The target is the ferredoxin subunit of nitrite reductase and ring-hydroxylating dioxygenase from Chromatiaceae.

Target sequence: MEFHTVAHEGDIPPGTMKGVTIGRKQILVTNIDGDYFAIGNICTHFGGELDKGTLDGKVVTCRRHQAQFDVTTGECLARPAKKDEPAFEVKVEDGDILVGL

Starting antibody Fv, with heavy (HC) and light (LC) chains each numbered sequentially: VH: QVQLVQSGAEVKKPGASVKVSCRASGYTFTSSEVSWVRQAPGQGLEWMGWILFRSGYKDYSQKLQGRVTMTTDTSTNTVYMELRTLQSDDTAVYYCARKHYASPGQPGRRNEDVWGQGTTVTVSS VL: DVVMTQSPLSLPVTLGQPASISCRSSQSLLTANRITFLNWFQQGPGQSPRRLIYKVSNRDSGVPDRFSGSGSGTDFTLKISRVEAEDVGVYYCMQGGRRGQTFGGGTKVEIK

Backbone model:
Amino acid sequence: MEFHTVAHEGDIPPGTMKGVTIGRKQILVTNIDGDYFAIGNICTHFGGELDKGTLDGKVVTCRRHQAQFDVTTGECLARPAKKDEPAFEVKVEDGDILVGL
Amino acid sequence: QVQLVQSGAEVKKPGASVKVSCRASGYTFTSSEVSWVRQAPGQGLEWMGWILFRSGYKDYSQKLQGRVTMTTDTSTNTVYMELRTLQSDDTAVYYCARKHYASPGQPGRRNEDVWGQGTTVTVSS
Amino acid sequence: DVVMTQSPLSLPVTLGQPASISCRSSQSLLTANRITFLNWFQQGPGQSPRRLIYKVSNRDSGVPDRFSGSGSGTDFTLKISRVEAEDVGVYYCMQGGRRGQTFGGGTKVEIK
């Protein structure tokens, strides 16, 4: 697992999210009450970008078909069978937000 | 300063429905997760489900799926929980509980936990 | 579905002595970034529940420092370093990180 800098602390205020690209992977980084979380940014339902959707508490809603995920775990919250988003480790070092792949 | 005020006690017959209200005072719900938790006499706490006030996202416990509906009314700053097809083992105190999520324009206190006073629902023949 | 198991179910404690309450989950509550949404609640007689501890070890505002939480993965502990009369009540652990919130069965703390 390698850690990649994706943002500086403060670039993603509480209750906000940011889509980032690391190599060929699109990652959604969220700030939930001061804690950072990272999940896949591509909706497993129909491929929409989750960072273009809405974040309400810990729930992100895909703008295309309203699929919903818990950003802290990647769990799919829609009841039709659908895959979870992958979840990734996040740490803060020297003021930078890093995501592990 | 934040208070959750619930509707008054109810006595119901089996097969009826009950709708309990939970109104916030001292703030607007907006970035809030509201859970409903019940407690039968002498028993522990049982999570019933939750609703996100802003988006309307809701998830119910598997046990109550199909019998419970949670809704919001933004004009009155209120969340409702309706439980249908009541049976005697639905006799309990019903609580609403709120967790606030900080967001831009609504910084509030992080991880704040606020509970309503409880609503006693008695189901008897 | 995550099952939360508490022990003991009843805990009589002498005033001023420590108390320890155990909570075990049927599944690991560890997230990818190692944050765990495990909370502890206290319910006094005739009262609504009150959160004491969130995210395993963080005390809520106004909670005395004699309360502490610890643990990881599946095993969690609430400790009261010196039990006081106002600590009487039922204590519940709760997981909020997996889909659906799940309470433990409760531990009744009483002064013997």
């Amino acid at each position: 697992m390698e850690f990649h800098t994706v943002a500086h602390e403060g670039d993603i205020p509480p209750g906000t999210m940011k889509g980032v690209t690391i190599g060929r992977k699109q990652i959604l980084v969220t700030n939930i009450d001061g804690d950072y979380f990272a999940i896949g940014n591509i909706c497993t339902h129909f491929g929409g970008e989750l960072d273009k959707g809405t974040l309400d508490g810990k729930v992100v809603t895909c703008r295309r078909h309203q699929a919903q995920f818990d950003v802290t775990t990647g769990e799919c919250l829609a009841r039709p069978a659908k895959k979870d988003e992958p979840a990734f480790e996040v740490k803060v070092e020297d003021g930078d937000i890093l995501v592990g792949l | 300063q934040v208070q959750l005020v619930q509707s008054g006690a109810e006595v119901k017959k089996p097969g009826a429905s009950v709708k309990v209200s939970c109104r916030a005072s001292g703030y607007t719900f907006t970035s809030s997760e509201v859970s409903w938790v019940r407690q039968a006499p002498g028993q522990g706490l049982e999570w019933m489900g939750w609703i996100l006030f802003r988006s309307g996202y809701k998830d119910y416990s598997q046990k109550l799926q199909g019998r419970v509906t949670m809704t919001t009314d933004t004009s009155t700053n209120t969340v409702y929980m309706e439980l249908r097809t009541l049976q005697s083992d639905d006799t309990a105190v019903y609580y609403c509980a709120r967790k606030h999520y900080a967001s831009p324009g609504q910084p509030g206190r992080r991880n704040e936990d606020v509970w309503g006073q409880g609503t006693t629902v008695t189901v008897s023949s | 579905d995550v099952v939360m198991t508490q022990s003991p179910l009843s805990l009589p404690v002498t005033l001023g002595q420590p108390a320890s309450i155990s909570c075990r989950s049927s599944q690991s509550l560890l997230t990818a970034n190692r944050i765990t949404f495990l909370n502890w609640f206290q319910q006094g007689p005739g009262q609504s529940p009150r959160r004491l501890i969130y995210k395993v070890s963080n005390r809520d505002s106004g909670v005395p420092d004699r309360f502490s939480g610890s643990g990881s993965g599946t095993d969690f502990t609430l400790k009261i370093s010196r039990v006081e009369a106002e600590d009487v009540g039922v204590y519940y652990c709760m997981q909020g990180g997996r889909r659906g919130q799940t309470f433990g069965g409760g531990t009744k703390v009483e002064i013997k």

All structures here are models, and every effect on binding is an estimate that has not been tested experimentally.

## Variant 1: HC 104

The predicted binding outcome for HC P104->L, compared with the starting design, is a loss. In CDR-H3, the proline rests against target T16. The leucine only grazes target E89 through V92, and the antibody docks differently. Proline restricts the backbone, so it may help shape the loop as well as make a contact. The starting design remains the parent, the best design so far.

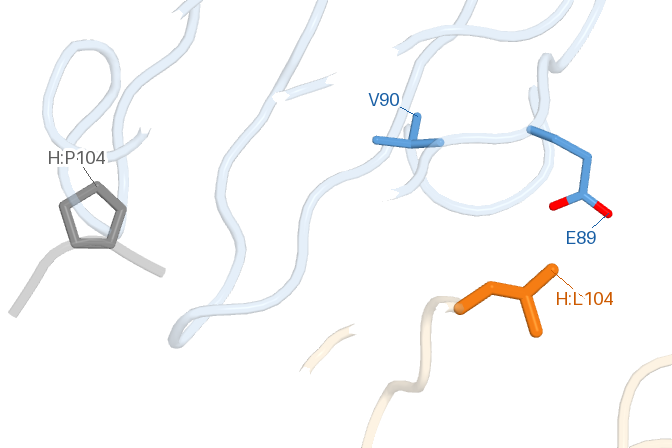
HC P104->L near target E89 and V90, with the old binder laid onto the new pose, the old side chain gray, the new one orange and target residues blue. Throughout, dashed lines are the polar contacts of just the one model drawn; a bond that most other predictions lack is treated as absent in the text.

## Variant 2: LC 32

Carrying LC A32->P, the binder is essentially unchanged in predicted binding. Both small, nonpolar residues fit against target A87 and F88 from CDR-L1. Elsewhere, LC R99 loses its contacts with target L77 at no evident cost. The swap is not kept.

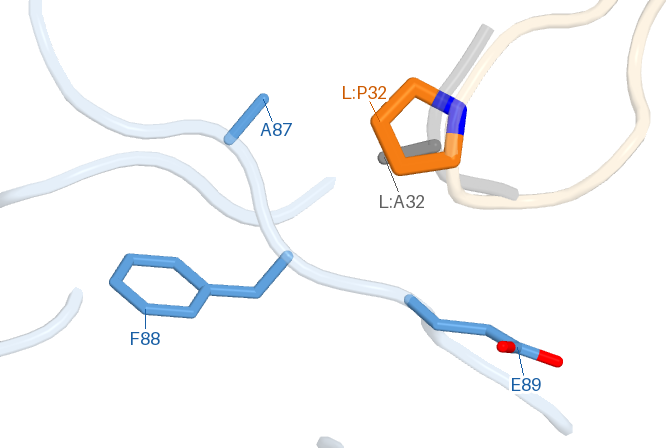
LC A32->P beside target A87, F88 and E89.

## Variant 3: HC 55 and LC 98

Applied to the parent, HC S55->G + LC R98->K is predicted to be detrimental to binding. The CDR-H2 serine hydrogen-bonds to target D56 through both backbone and side chain, whereas glycine makes no lasting contact. LC 98 merely brushes target E75 either way. Losing a hydroxyl suited to a carboxylate is the likelier cause, though the pair cannot be separated.

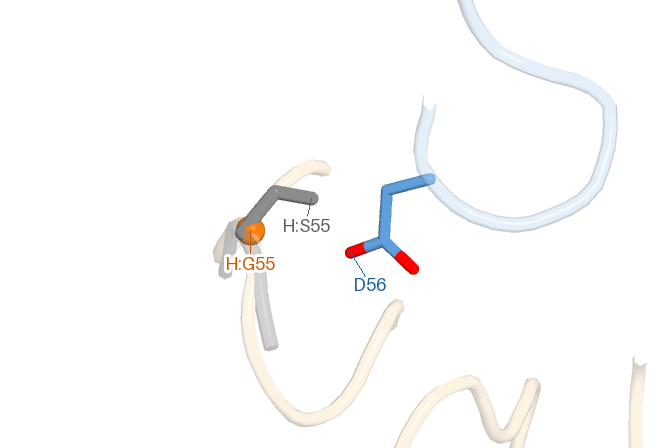
HC S55->G beside target D56.

## Variant 4: HC 101 and 103

Consider HC Y101->R + HC S103->M. Relative to the parent, the predicted affinity is lowered. The CDR-H3 tyrosine lies against target I32 and G57. Arginine keeps G57 and forms a salt bridge with target D33, but gives up I32. HC 103 stays marginal, near target P14. An exposed ion pair may be poor compensation for aromatic packing, although the methionine could also contribute.

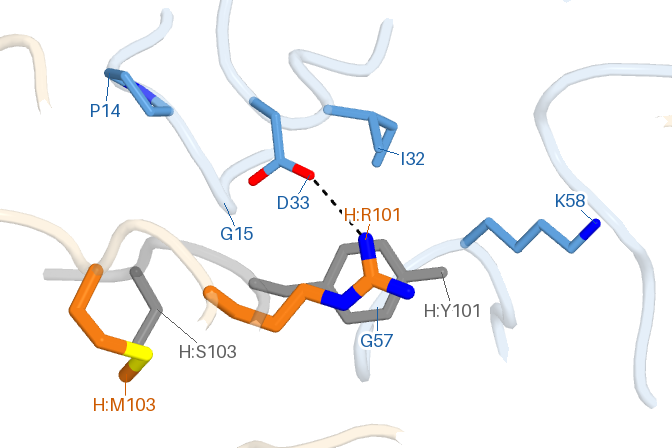
HC Y101->R + HC S103->M with target P14, G15, I32, D33, G57 and K58.

## Variant 5: LC 55

With LC K55->G, the modeled association with the target seems to deteriorate. Glycine cannot make the CDR-L2 lysine's salt bridge to target D35. The pose shifts, and hydrogen bonds from HC A102 to target D33 and from LC N33 to target Y36 disappear. New contacts, including a salt bridge between HC E33 and target K58, do not make up the difference. The lysine probably helps position the whole antibody.

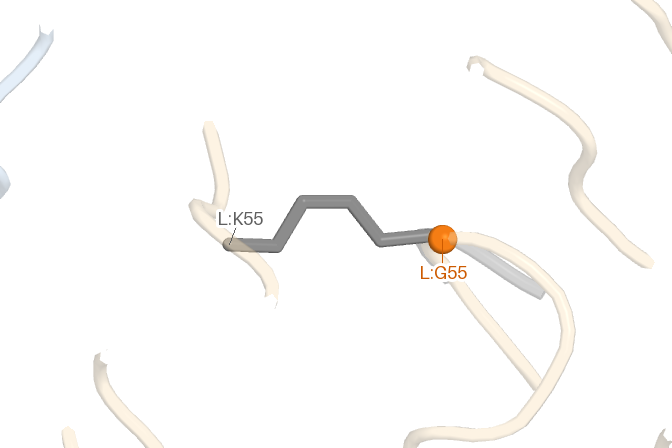
LC K55->G, with the old binder laid onto the new pose and no target residue close enough to draw.

## Variant 6: HC 57 and 59

Versus the parent, the HC Y57->L + HC D59->S variant is probably the weaker binder in the model. The CDR-H2 tyrosine spans target V59, Q68 and L77, while leucine, in a different pose, meets target D56 and V59. HC 59 loses its faint contact with target R79. With two swaps and a new pose, neither residue can be blamed alone.

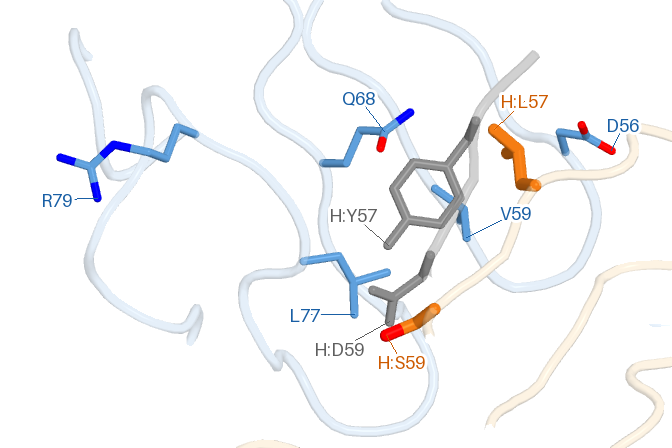
HC Y57->L + HC D59->S with target D56, V59, Q68, L77 and R79.

## Variant 7: HC 54 and LC 99

Against the parent, the computed outcome for HC R54->I + LC R99->K is a large loss. HC R54 hydrogen-bonds to the backbone of target L55, which an isoleucine side chain cannot do. In CDR-L3, LC R99 lies along target E75, L77 and R79, hydrogen-bonding to E75 and the C76 and L77 backbone. Lysine only skims E75. It keeps the charge, so what it lacks is probably the flat guanidinium with its several donors. Both swaps may contribute.

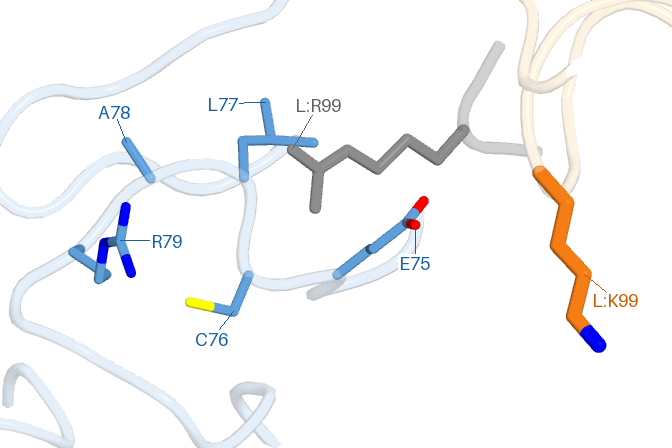
LC R99->K beside target E75, C76, L77, A78 and R79.

## Variant 8: HC 54 and LC 32

Carrying HC R54->M + LC A32->Y, the binder is impaired in predicted binding. Methionine also forfeits the hydrogen bond to target L55. The pose changes, and the tyrosine sits on target K83 and P86 instead of A87 and F88. A site that accepts alanine and proline may be too tight for tyrosine, but the missing arginine is an equally plausible cause.

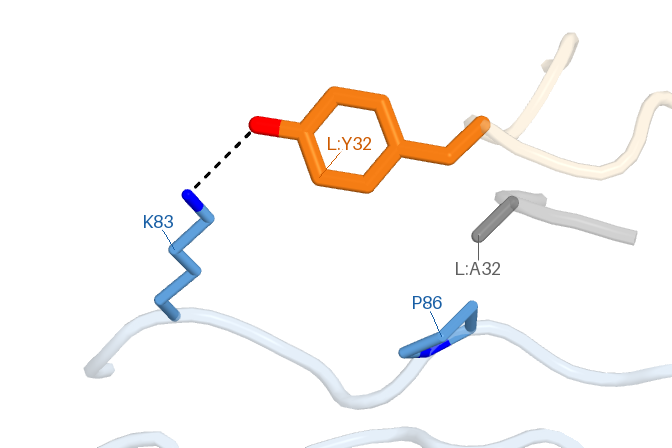
LC A32->Y near target K83 and P86, with the old binder laid onto the new pose.

## Variant 9: HC 57

Applied to the parent, HC Y57->E is predicted to be severely detrimental to binding. The model finds no reliable docking arrangement, so there are no new contacts to interpret. The tyrosine covers target V59, Q68 and L77, a largely nonpolar patch where shedding water from a carboxylate would probably be costly.

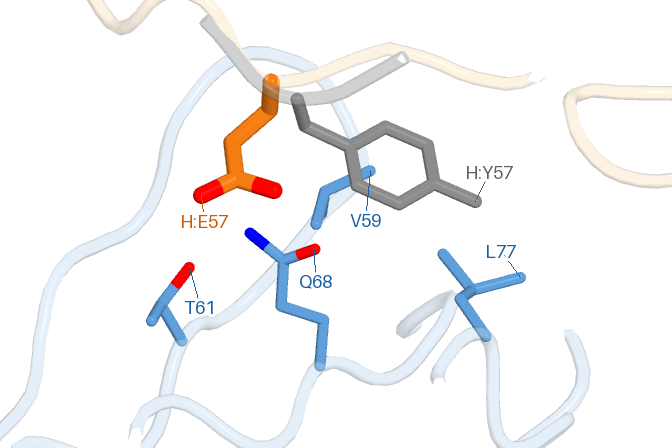
HC Y57->E, laid onto the parent's pose, with target V59, T61, Q68 and L77.

## Variant 10: HC 103

Consider HC S103->T. Relative to the parent, the predicted affinity is raised. Threonine, like serine, hardly meets target P14 and G15, so its own contacts do not explain the gain. However, HC A102, LC N33 and LC R99 gain hydrogen bonds to the backbone of target G15, V90 and A78, respectively. The β-branched side chain may steady CDR-H3. This variant becomes the parent.

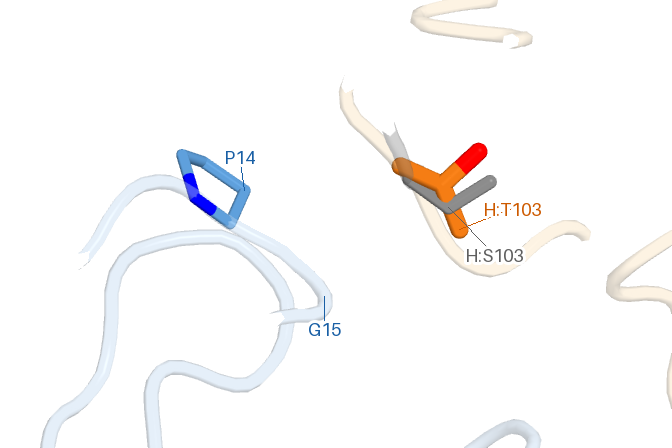
HC S103->T beside target P14 and G15.

## Variant 11: HC 31 and 59

With HC S31->Y + HC D59->Y, the modeled association seems to hold. In the new parent, HC S31 grazes target D56 and HC D59 forms a salt bridge with target R79. Neither tyrosine keeps a stable contact. Salt bridges gained from LC R98 to target E75 and LC R99 to target D84 may offset the loss. The swaps are not kept.

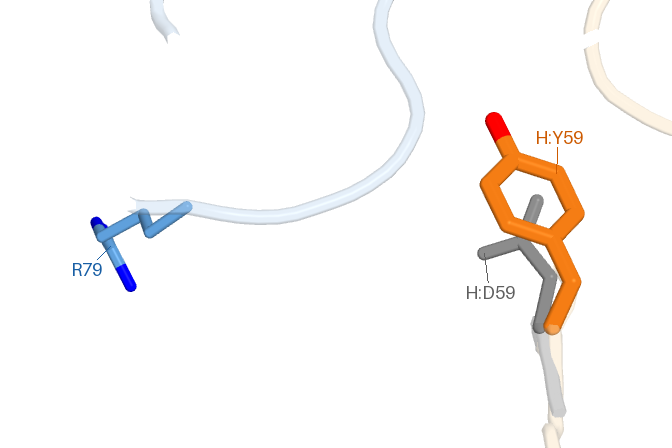
HC D59->Y beside target R79.

## Variant 12: HC 52

Versus the parent, the HC L52->Q variant is probably the weaker binder in the model. The CDR-H2 leucine nestles against target D56 and V59. Glutamine trades that packing for a hydrogen bond to the D56 backbone, and LC N33 loses hold of target V90. Nonpolar coverage seems worth more here than an added hydrogen bond.

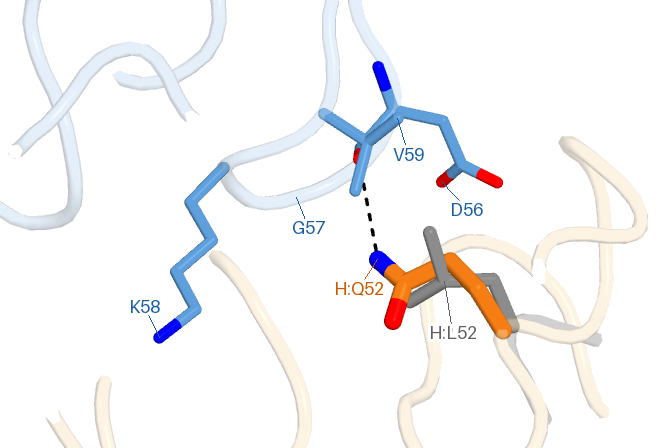
HC L52->Q with target D56, G57, K58 and V59.

## Variant 13: LC 98

The predicted outcome for LC R98->S, compared with the parent, is a wash. The arginine only brushes target E75, while serine hydrogen-bonds to target D70. HC S31 gains hydrogen bonds to target D56 and G57, but LC A32 leaves target A87 and F88, and HC Y57 leaves target V59. These changes apparently balance, and the parent stays.

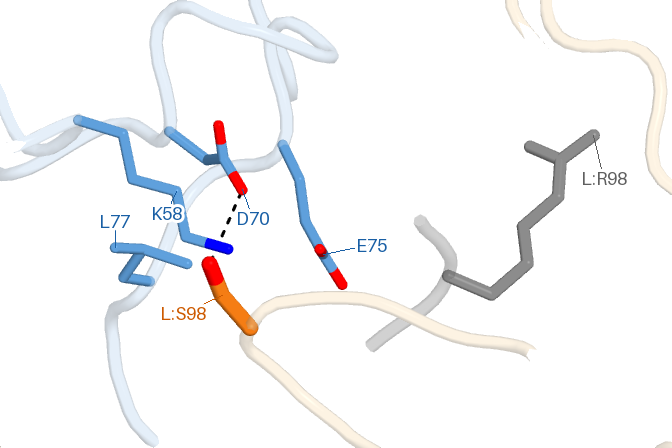
LC R98->S with target K58, D70, E75 and L77, the old binder laid onto the new pose.

## Variant 14: HC 101 and LC 99

Carrying HC Y101->S + LC R99->K, the binder is greatly impaired in predicted binding relative to the parent. Serine loses the ring's packing on target I32 and G57, and neighboring HC A102 loses its hydrogen bonds to target G15 and D33. Lysine again retains only a glancing contact with target E75. Two large losses now share LC R99->K, which implicates it without isolating it.

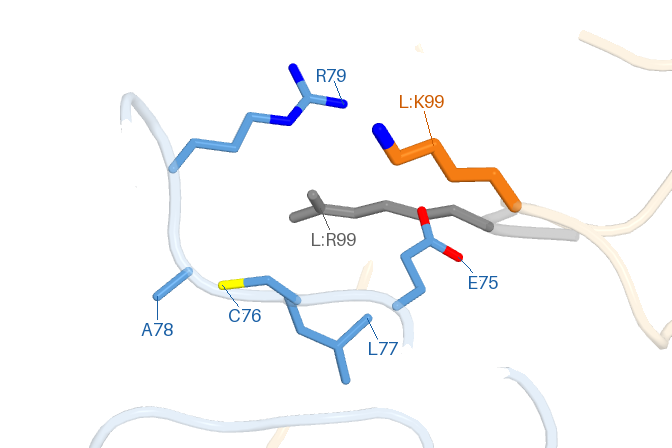
LC R99->K beside target E75, C76, L77, A78 and R79.

## Variant 15: HC 57 and 110

Applied to the parent, HC Y57->I + HC R110->Y is predicted to be beneficial for binding. Isoleucine keeps target V59 and Q68, while HC W50 takes over L77. In CDR-H3, HC Y110 leans on target D33 as the arginine did. HC Y101 adds packing on target K58, and LC R99 exchanges its L77 and A78 contacts for a salt bridge with target D84.

Repacking may explain the gain, but neither swap earns the credit alone. Leucine at HC 57 fared worse alongside a different swap, so hydrophobicity by itself is no guarantee. Both swaps are kept.

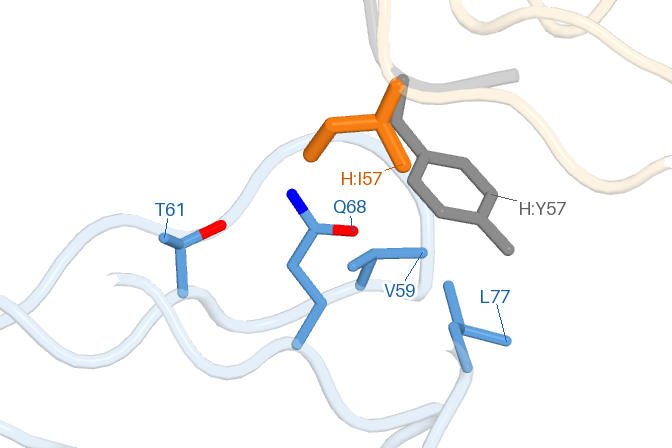
HC Y57->I with target V59, T61, Q68 and L77.

## The resulting design

The best design carries HC Y57->I + HC S103->T + HC R110->Y. It has a confidently modeled interface and is predicted to bind far better than the starting design.

Final sequence: VH: QVQLVQSGAEVKKPGASVKVSCRASGYTFTSSEVSWVRQAPGQGLEWMGWILFRSGIKDYSQKLQGRVTMTTDTSTNTVYMELRTLQSDDTAVYYCARKHYATPGQPGRYNEDVWGQGTTVTVSS VL: DVVMTQSPLSLPVTLGQPASISCRSSQSLLTANRITFLNWFQQGPGQSPRRLIYKVSNRDSGVPDRFSGSGSGTDFTLKISRVEAEDVGVYYCMQGGRRGQTFGGGTKVEIK

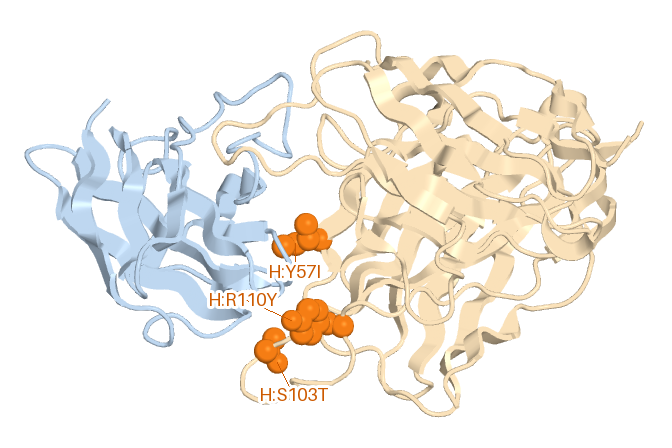
The final complex, with the target pale blue, the binder pale orange and the side chains that differ from the start as orange spheres.

## What this target wants

The predictions favor nonpolar packing around target V59 and L77, supplied by HC W50, L52 and I57. Beside it, they favor hydrogen-bond donors: HC S55 for target D56 and HC R54 for the L55 backbone. In CDR-H3, they favor tyrosine at HC 101 over target I32 and G57, threonine at HC 103, and proline at HC 104 against target T16.

The target's acidic residues pair with basic ones: D33 with HC K99, D35 with LC K55, and E75 and D84 with LC R99, where arginine appears preferable to lysine. LC N33, I35 and F37 cover target F37. Small residues suit LC 32, while LC 98 seems tolerant.

The clearest swaps to avoid, as modeled, are glutamate at HC 57, glutamine at HC 52, leucine at HC 104 and glycine at LC 55. The cases for HC R54, S55 and Y101 and for LC R99 rest on paired swaps and are less certain.